# A nanobody against a nuclear transport factor 2 family protein

The surface covered by this nanobody comprised two helical stretches, a strand region and neighboring loops of a nuclear transport factor 2 family protein from Paludibacterium sp. All structures and binding effects described here were computed, and none was measured.

Target sequence, possibly a single domain: MARQINGAVKVARAYFEAMANKDVAGVLALAAEQVTCDSPAGSLSGVQAYRGFHEGFARMLEKLTLQALFGDEERAVIVYRADTLPVKGGYVTEHLTVRAGKIVADQFIYDAAPYAAYLAALPQR

Starting nanobody: EVQLVESGGGVVQPGGSLRLSCVASRIPVRLYDMAWYRQTPGNQRDWLATIVPLGWTSYADSVKGRFTVSRDNAKNTVYLQMNSLRPEDTALYYCRDEARGYWGQGTLVTVSS

Here is the predicted structure of the unmutated complex.
Amino acid sequence: MARQINGAVKVARAYFEAMANKDVAGVLALAAEQVTCDSPAGSLSGVQAYRGFHEGFARMLEKLTLQALFGDEERAVIVYRADTLPVKGGYVTEHLTVRAGKIVADQFIYDAAPYAAYLAALPQR
Amino acid sequence: EVQLVESGGGVVQPGGSLRLSCVASRIPVRLYDMAWYRQTPGNQRDWLATIVPLGWTSYADSVKGRFTVSRDNAKNTVYLQMNSLRPEDTALYYCRDEARGYWGQGTLVTVSS
């Protein structure tokens, strides 16, 4: 059996391309059934909740610009700039854990303060 | 400290409806992802629905089309409208602040004839 050198990097690249194209189905094809996702906005578990998160992200997303991608067979780190409805040009880092070709954990790391400020300025409804 | 208090559970016949409420204190529900979960005996809590700060919602396949999450920011309350209830919806229902991991105490829903 051939060993997958930098297997998580390969998954992360496909994941970033799908996310950047708002291809939520393509993102989910790379996710494990029990995927976990952790971010300043919340934590979730399971591919259905992960779909909901990525559908929301796709709605607010204007453009992603890849800055860096690193990793090995099991883990990858993607750094990118995100232009979104609330915040333009924000840096985002995702730390992905990959097992058997599927994302099992996705940790979003970004400065939440500009998003919180945007939300606080909206009228209460 | 944050408190989440669920209410609105009860006994209902199959095909019936209930609306659950989750009143939050010490956190504004408009600023955080708020979610509903349920738990049956012997199982882990299952995610059902989330409402995000911008108002978008998402649902587990098992409840999509039957359950609706919503909120009233002025009352600092999140709702779960449950329609077309089935016996398998019988569970303890929890509200959760996803950002900080706070759980409510739960409200029991029983669907039986």

Residues are numbered sequentially along each chain, without an antibody numbering scheme. Each variant carried one replacement in the nanobody and was compared with its parent, the best design up to that point.

## CDR2 and the helix around target G52

The first replacement was S58A, at a CDR2 serine that rested against target G52. The variant was predicted to underperform the parent and was set aside. It could not be placed reliably on the target, so no contacts were available to explain the result.

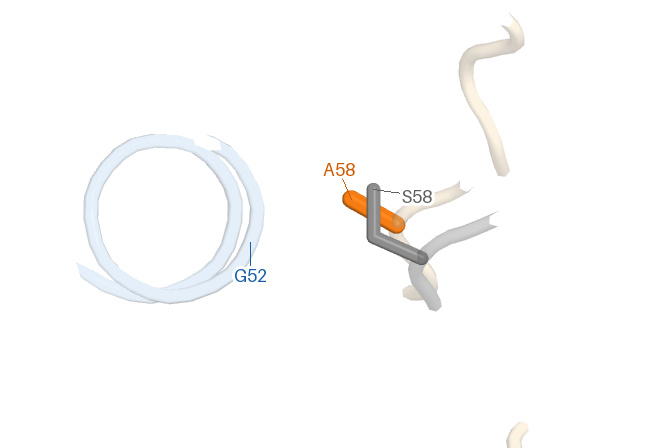
S58A near target G52, with the old side chain in gray, the new one in orange and the target in blue. The close-ups each come from a single predicted structure, whose polar contacts are dashed; the description keeps to bonds found in a majority of the models.

V52F enlarged a CDR2 valine that had no consistent contact with the target. The binding prediction was a gain, and this variant became the parent. The phenylalanine only grazed target G52 and F53, but its ring may have begun to fill a space that valine could not span.

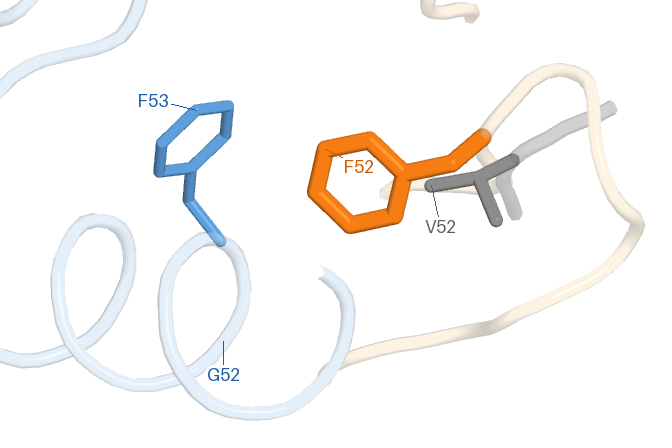
V52F with target G52 and F53.

## The CDR loops between target A41 and L119

D33Y replaced a CDR1 aspartate that just brushed target A41. The variant was predicted to bind far better and became the parent, now carrying V52F+D33Y. The tyrosine formed a hydrogen bond to target S39, paired its backbone with that of A41, and lay against A41, G42 and L44. Nanobody Y32 and F52 also gained contacts with target A41 and L44, respectively, although nanobody R30 left target Q124. An aromatic ring probably suited this uncharged patch much better than a carboxylate, which is costly to strip of water.

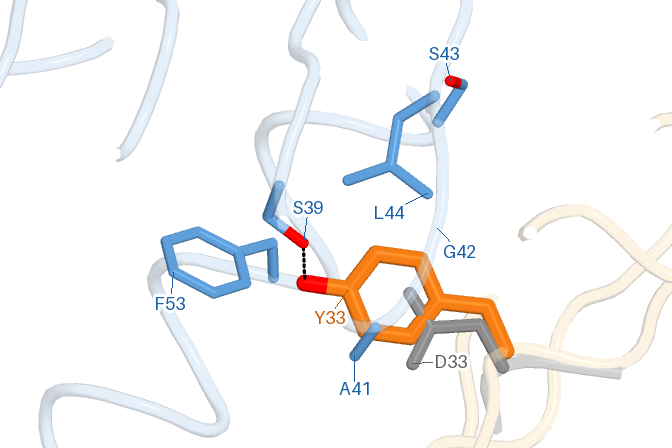
D33Y with target S39, A41, G42, S43, L44 and F53.

P28I changed a CDR1 proline that made no lasting contact with the target. No effect on affinity was expected, and the proline stayed. Isoleucine likewise found no partner, consistent with a position outside the interface.

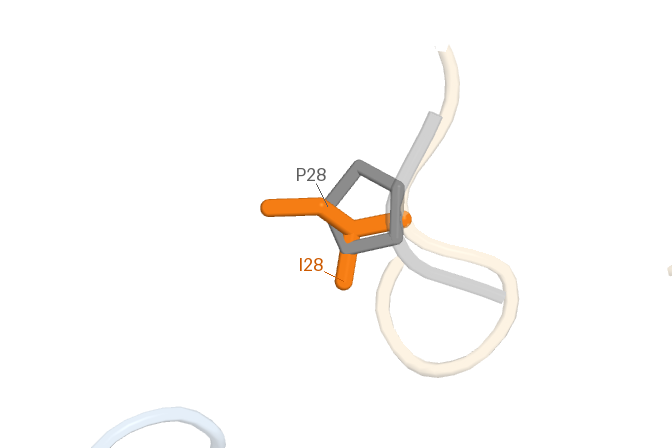
P28I, with no target residue close enough to be drawn.

L54F altered a CDR2 leucine nestled against target P86, Y118 and L119. In the prediction it roughly matched the parent, which was retained. The ring kept those partners and added target M60 and Y115, but nanobody P53, S58 and D61 each lost a contact. The wider reach may have been offset by a poorer fit elsewhere.

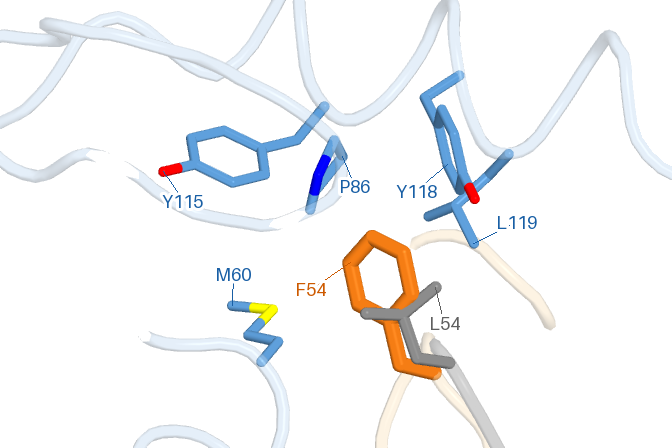
L54F with target M60, P86, Y115, Y118 and L119.

Y33I removed the CDR1 ring that lay on target A41, G42 and L44 and hydrogen-bonded to S39. The computed result was a loss of binding, so tyrosine remained. Isoleucine preserved the packing partners and the backbone bond to target A41, but not the bond to S39. Either the hydroxyl or the flat ring could have been what it lacked.

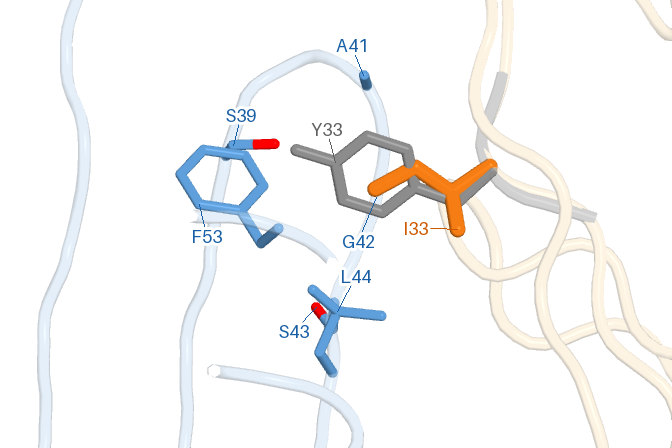
Y33I with target S39, A41, G42, S43, L44 and F53.

Y33F took only the hydroxyl from the same tyrosine, the partner of target S39. This variant was predicted to bring neither gain nor loss and was not adopted. Phenylalanine kept the backbone bond and extended its packing to target S43 and F53. Since it too lacked the S39 bond, the comparison with isoleucine suggested that the ring mattered more than the hydroxyl.

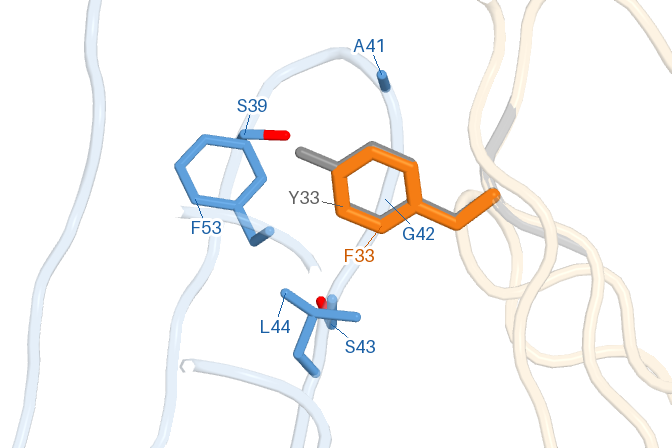
Y33F with target S39, A41, G42, S43, L44 and F53.

## The CDR2 flank and the two target helices

Y59I replaced a CDR2 tyrosine whose backbone formed a hydrogen bond with target R51. The expected affinity was about the same, and the parent stood. That bond disappeared, but nanobody S58 gained one to the backbone of target Q48, and nanobody K64 was no longer close to the like-charged target R51. These changes may have balanced out.

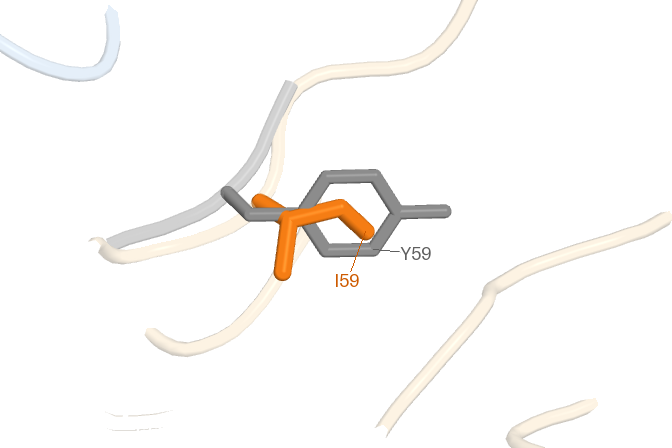
Y59I, with no target residue near enough to be shown.

W56L shrank the CDR2 tryptophan that covered target G56 and M60. It was predicted to fall far short of the parent and was discarded. Leucine touched target G56 and R59 but no longer M60, and nanobody D61 lost its hold on target Q48. Glycine leaves a flat, exposed patch on a helix, which a broad indole probably covered much better than a branched side chain.

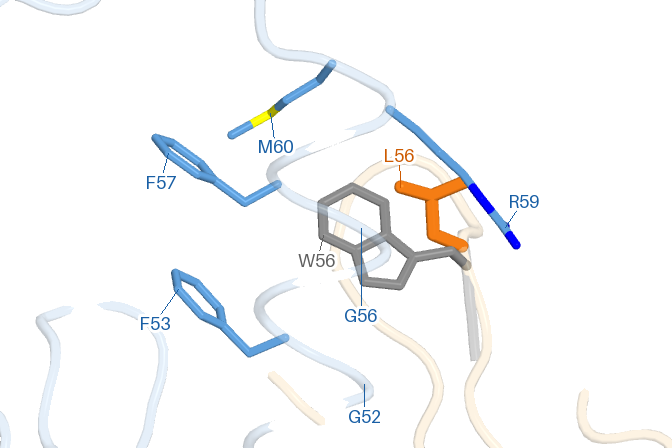
W56L with target G52, F53, G56, F57, R59 and M60.

P53V changed the CDR2 proline that sat against target L119. Modelled binding weakened, and proline was kept. Valine made only glancing contact with target A41 and L119. Proline may have contributed both a close nonpolar fit and a backbone restraint that shaped the loop.

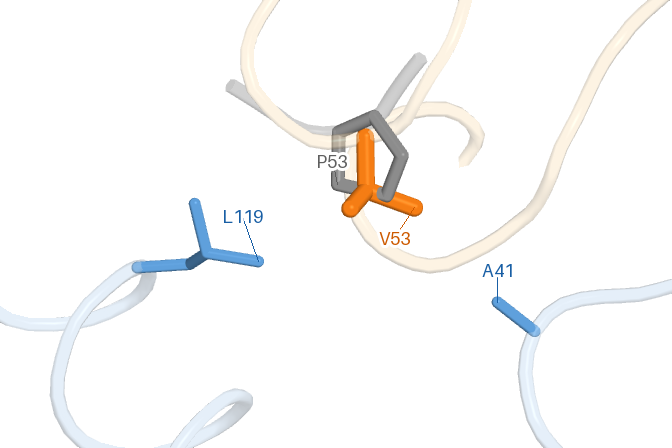
P53V with target A41 and L119.

## Contacts made by CDR1 and CDR2

Y33K put a positive charge in place of the tyrosine that engaged target S39, A41, G42 and L44. The variant was predicted to bind far worse and was dropped. Lysine touched only target A41, both hydrogen bonds vanished, and nanobody Y32 and F52 lost the contacts they had gained with D33Y. Together with the original aspartate, this suggested that the patch disfavored either charge.

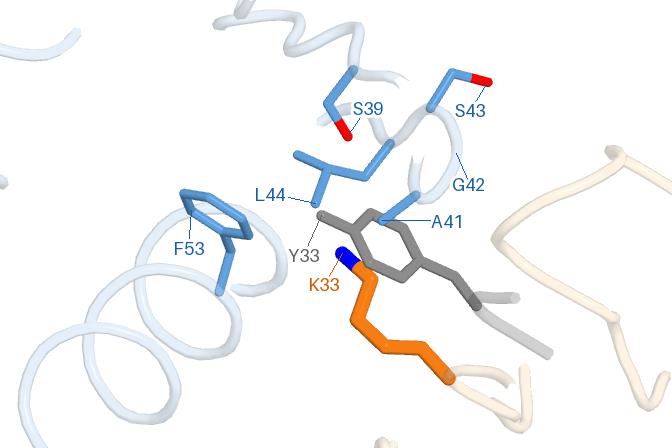
Y33K with target S39, A41, G42, S43, L44 and F53.

R30K exchanged a CDR1 arginine that donated a hydrogen bond to the backbone of target L119. The predicted effect on affinity was negligible, and arginine stayed. Lysine merely skimmed target L119 and A120, so the lost bond was probably worth little, as is common where water can take its place.

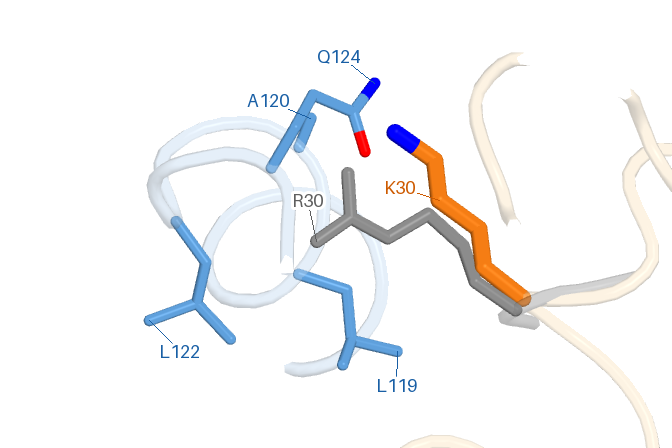
R30K with target L119, A120, L122 and Q124.

S58F introduced a large ring where the CDR2 serine met target G52. It underperformed the parent by a wide margin in the prediction and was rejected. The ring reached target G52, E55 and G56, but nanobody F52, P53 and D61 lost interactions with target L44, L119 and Q48, respectively. Bulk here probably wedged the surfaces apart.

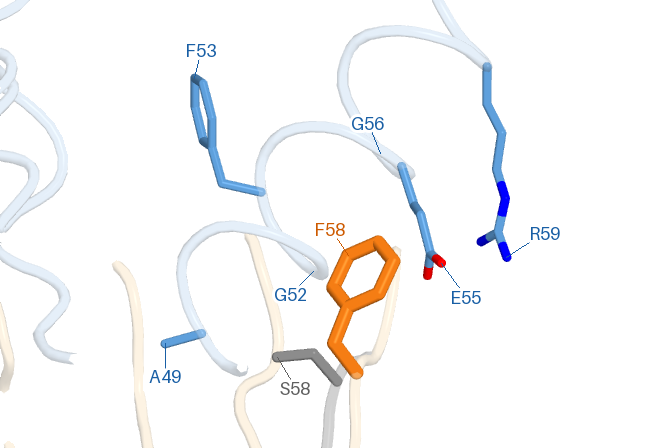
S58F with target A49, G52, F53, E55, G56 and R59.

Y32N replaced the CDR1 tyrosine that leaned on target A41. The binding prediction was a loss, leaving the parent in place. Asparagine made no stable contact, and the nanobody shifted on the target. New contacts appeared with target G56, R59 and Q124, but nanobody Y33 lost both hydrogen bonds and L31 left target A116. The Y32 ring may therefore have helped to seat CDR1.

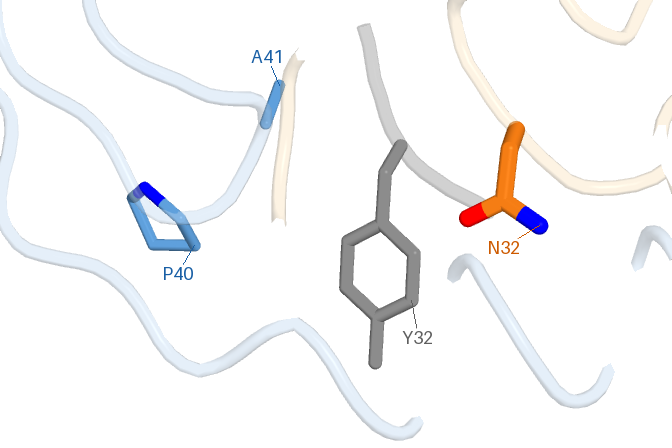
Y32N with target P40 and A41.

## Packing around target G52, L119 and L44

S58A, at the serine facing target G52, was next tested in the V52F+D33Y parent. This variant was predicted to bind better and became the new parent. Alanine kept the G52 contact, while nanobody Y33 gained packing on target S43, and CDR3 residue E98 on target G42 and S43. A small nonpolar group may have allowed closer seating. The same replacement had fared worse in the starting nanobody, so its benefit apparently depended on one or both of the added aromatic residues.

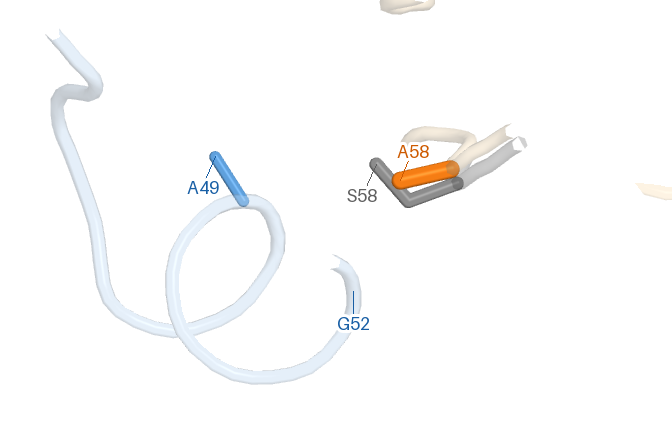
S58A with target A49 and G52.

F52Y added a hydroxyl to the CDR2 ring, which by now lay against target L44, G52 and F53. The expected effect on affinity was detrimental, and phenylalanine was retained. Tyrosine kept all those partners and even formed a hydrogen bond to the backbone of target F53, while nanobody E98 lost its packing on target S43. The new bond may not have repaid the cost of burying a polar group.

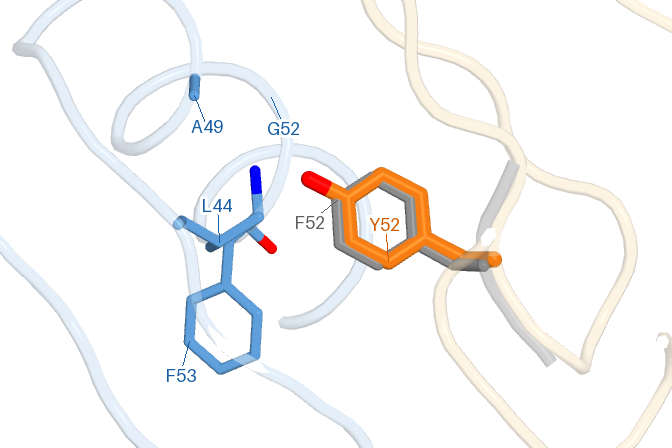
F52Y with target L44, A49, G52 and F53.

L31I reshaped the CDR1 leucine that touched target A116 and L119. It was predicted to bind less well than the parent and was not kept. Isoleucine reached only L119. Nanobody R30 gained contacts with that residue, but A58 left target G52 and D61 lost its salt bridge to target R51. Branching nearer the backbone may have disturbed how the nanobody sat.

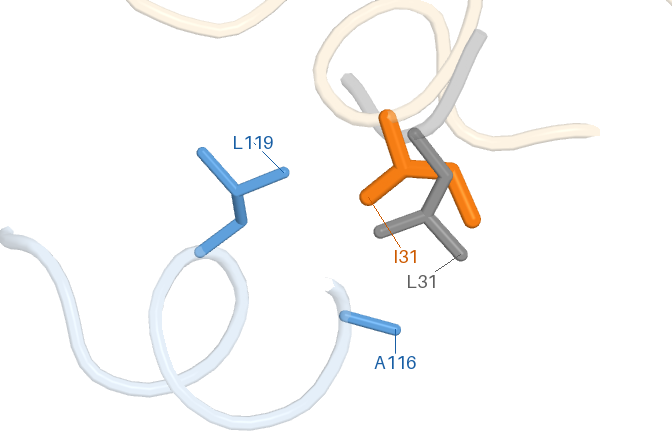
L31I with target A116 and L119.

Y33W enlarged the CDR1 ring that bonded to target S39 and covered A41 through L44. Computed binding declined, so tyrosine stayed. Tryptophan kept the backbone bond and packed more widely, including on target F53, but lost the S39 hydrogen bond, and nanobody F52 lost contact with target L44. Because phenylalanine had managed without the S39 bond, crowding was the likelier cause.

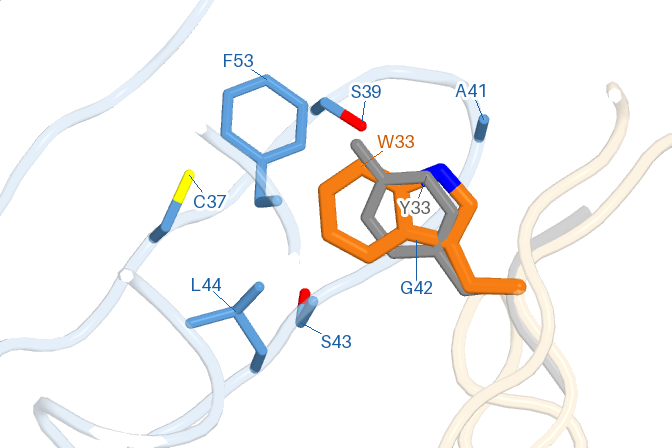
Y33W with target C37, S39, A41, G42, S43, L44 and F53.

## The assembled interface

The best design was D33Y+V52F+S58A. It was predicted to bind far better than the starting nanobody, with a confidently modelled interface.

Final nanobody: EVQLVESGGGVVQPGGSLRLSCVASRIPVRLYYMAWYRQTPGNQRDWLATIFPLGWTAYADSVKGRFTVSRDNAKNTVYLQMNSLRPEDTALYYCRDEARGYWGQGTLVTVSS

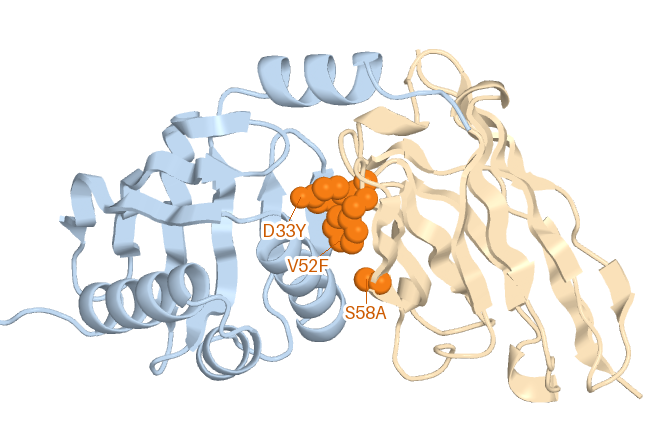
The final complex, with the target in pale blue, the nanobody in pale orange and the side chains that differ from the start as orange spheres.

The predictions favored aromatic rings over the target's small residues and exposed backbone. At nanobody position 33, tyrosine or phenylalanine suited the patch from target S39 to L44, supported by Y32 on target A41. Nanobody position 52 favored phenylalanine against target L44, G52 and F53, and position 56 favored tryptophan across target G56 and M60. Position 58 called for a small side chain opposite target G52, with alanine preferred once Y33 and F52 were present.

Around target L119, the predictions favored keeping nanobody L31 and P53, while position 54 accepted leucine or phenylalanine. Nanobody positions 28, 30 and 59 tolerated the replacements tried. The features to avoid were charge, isoleucine or tryptophan at position 33, a hydroxyl on the ring at 52, bulk at 58, and loss of the rings at 32 and 56. Extra contacts at a single position brought no predicted benefit when its neighbors lost their fit.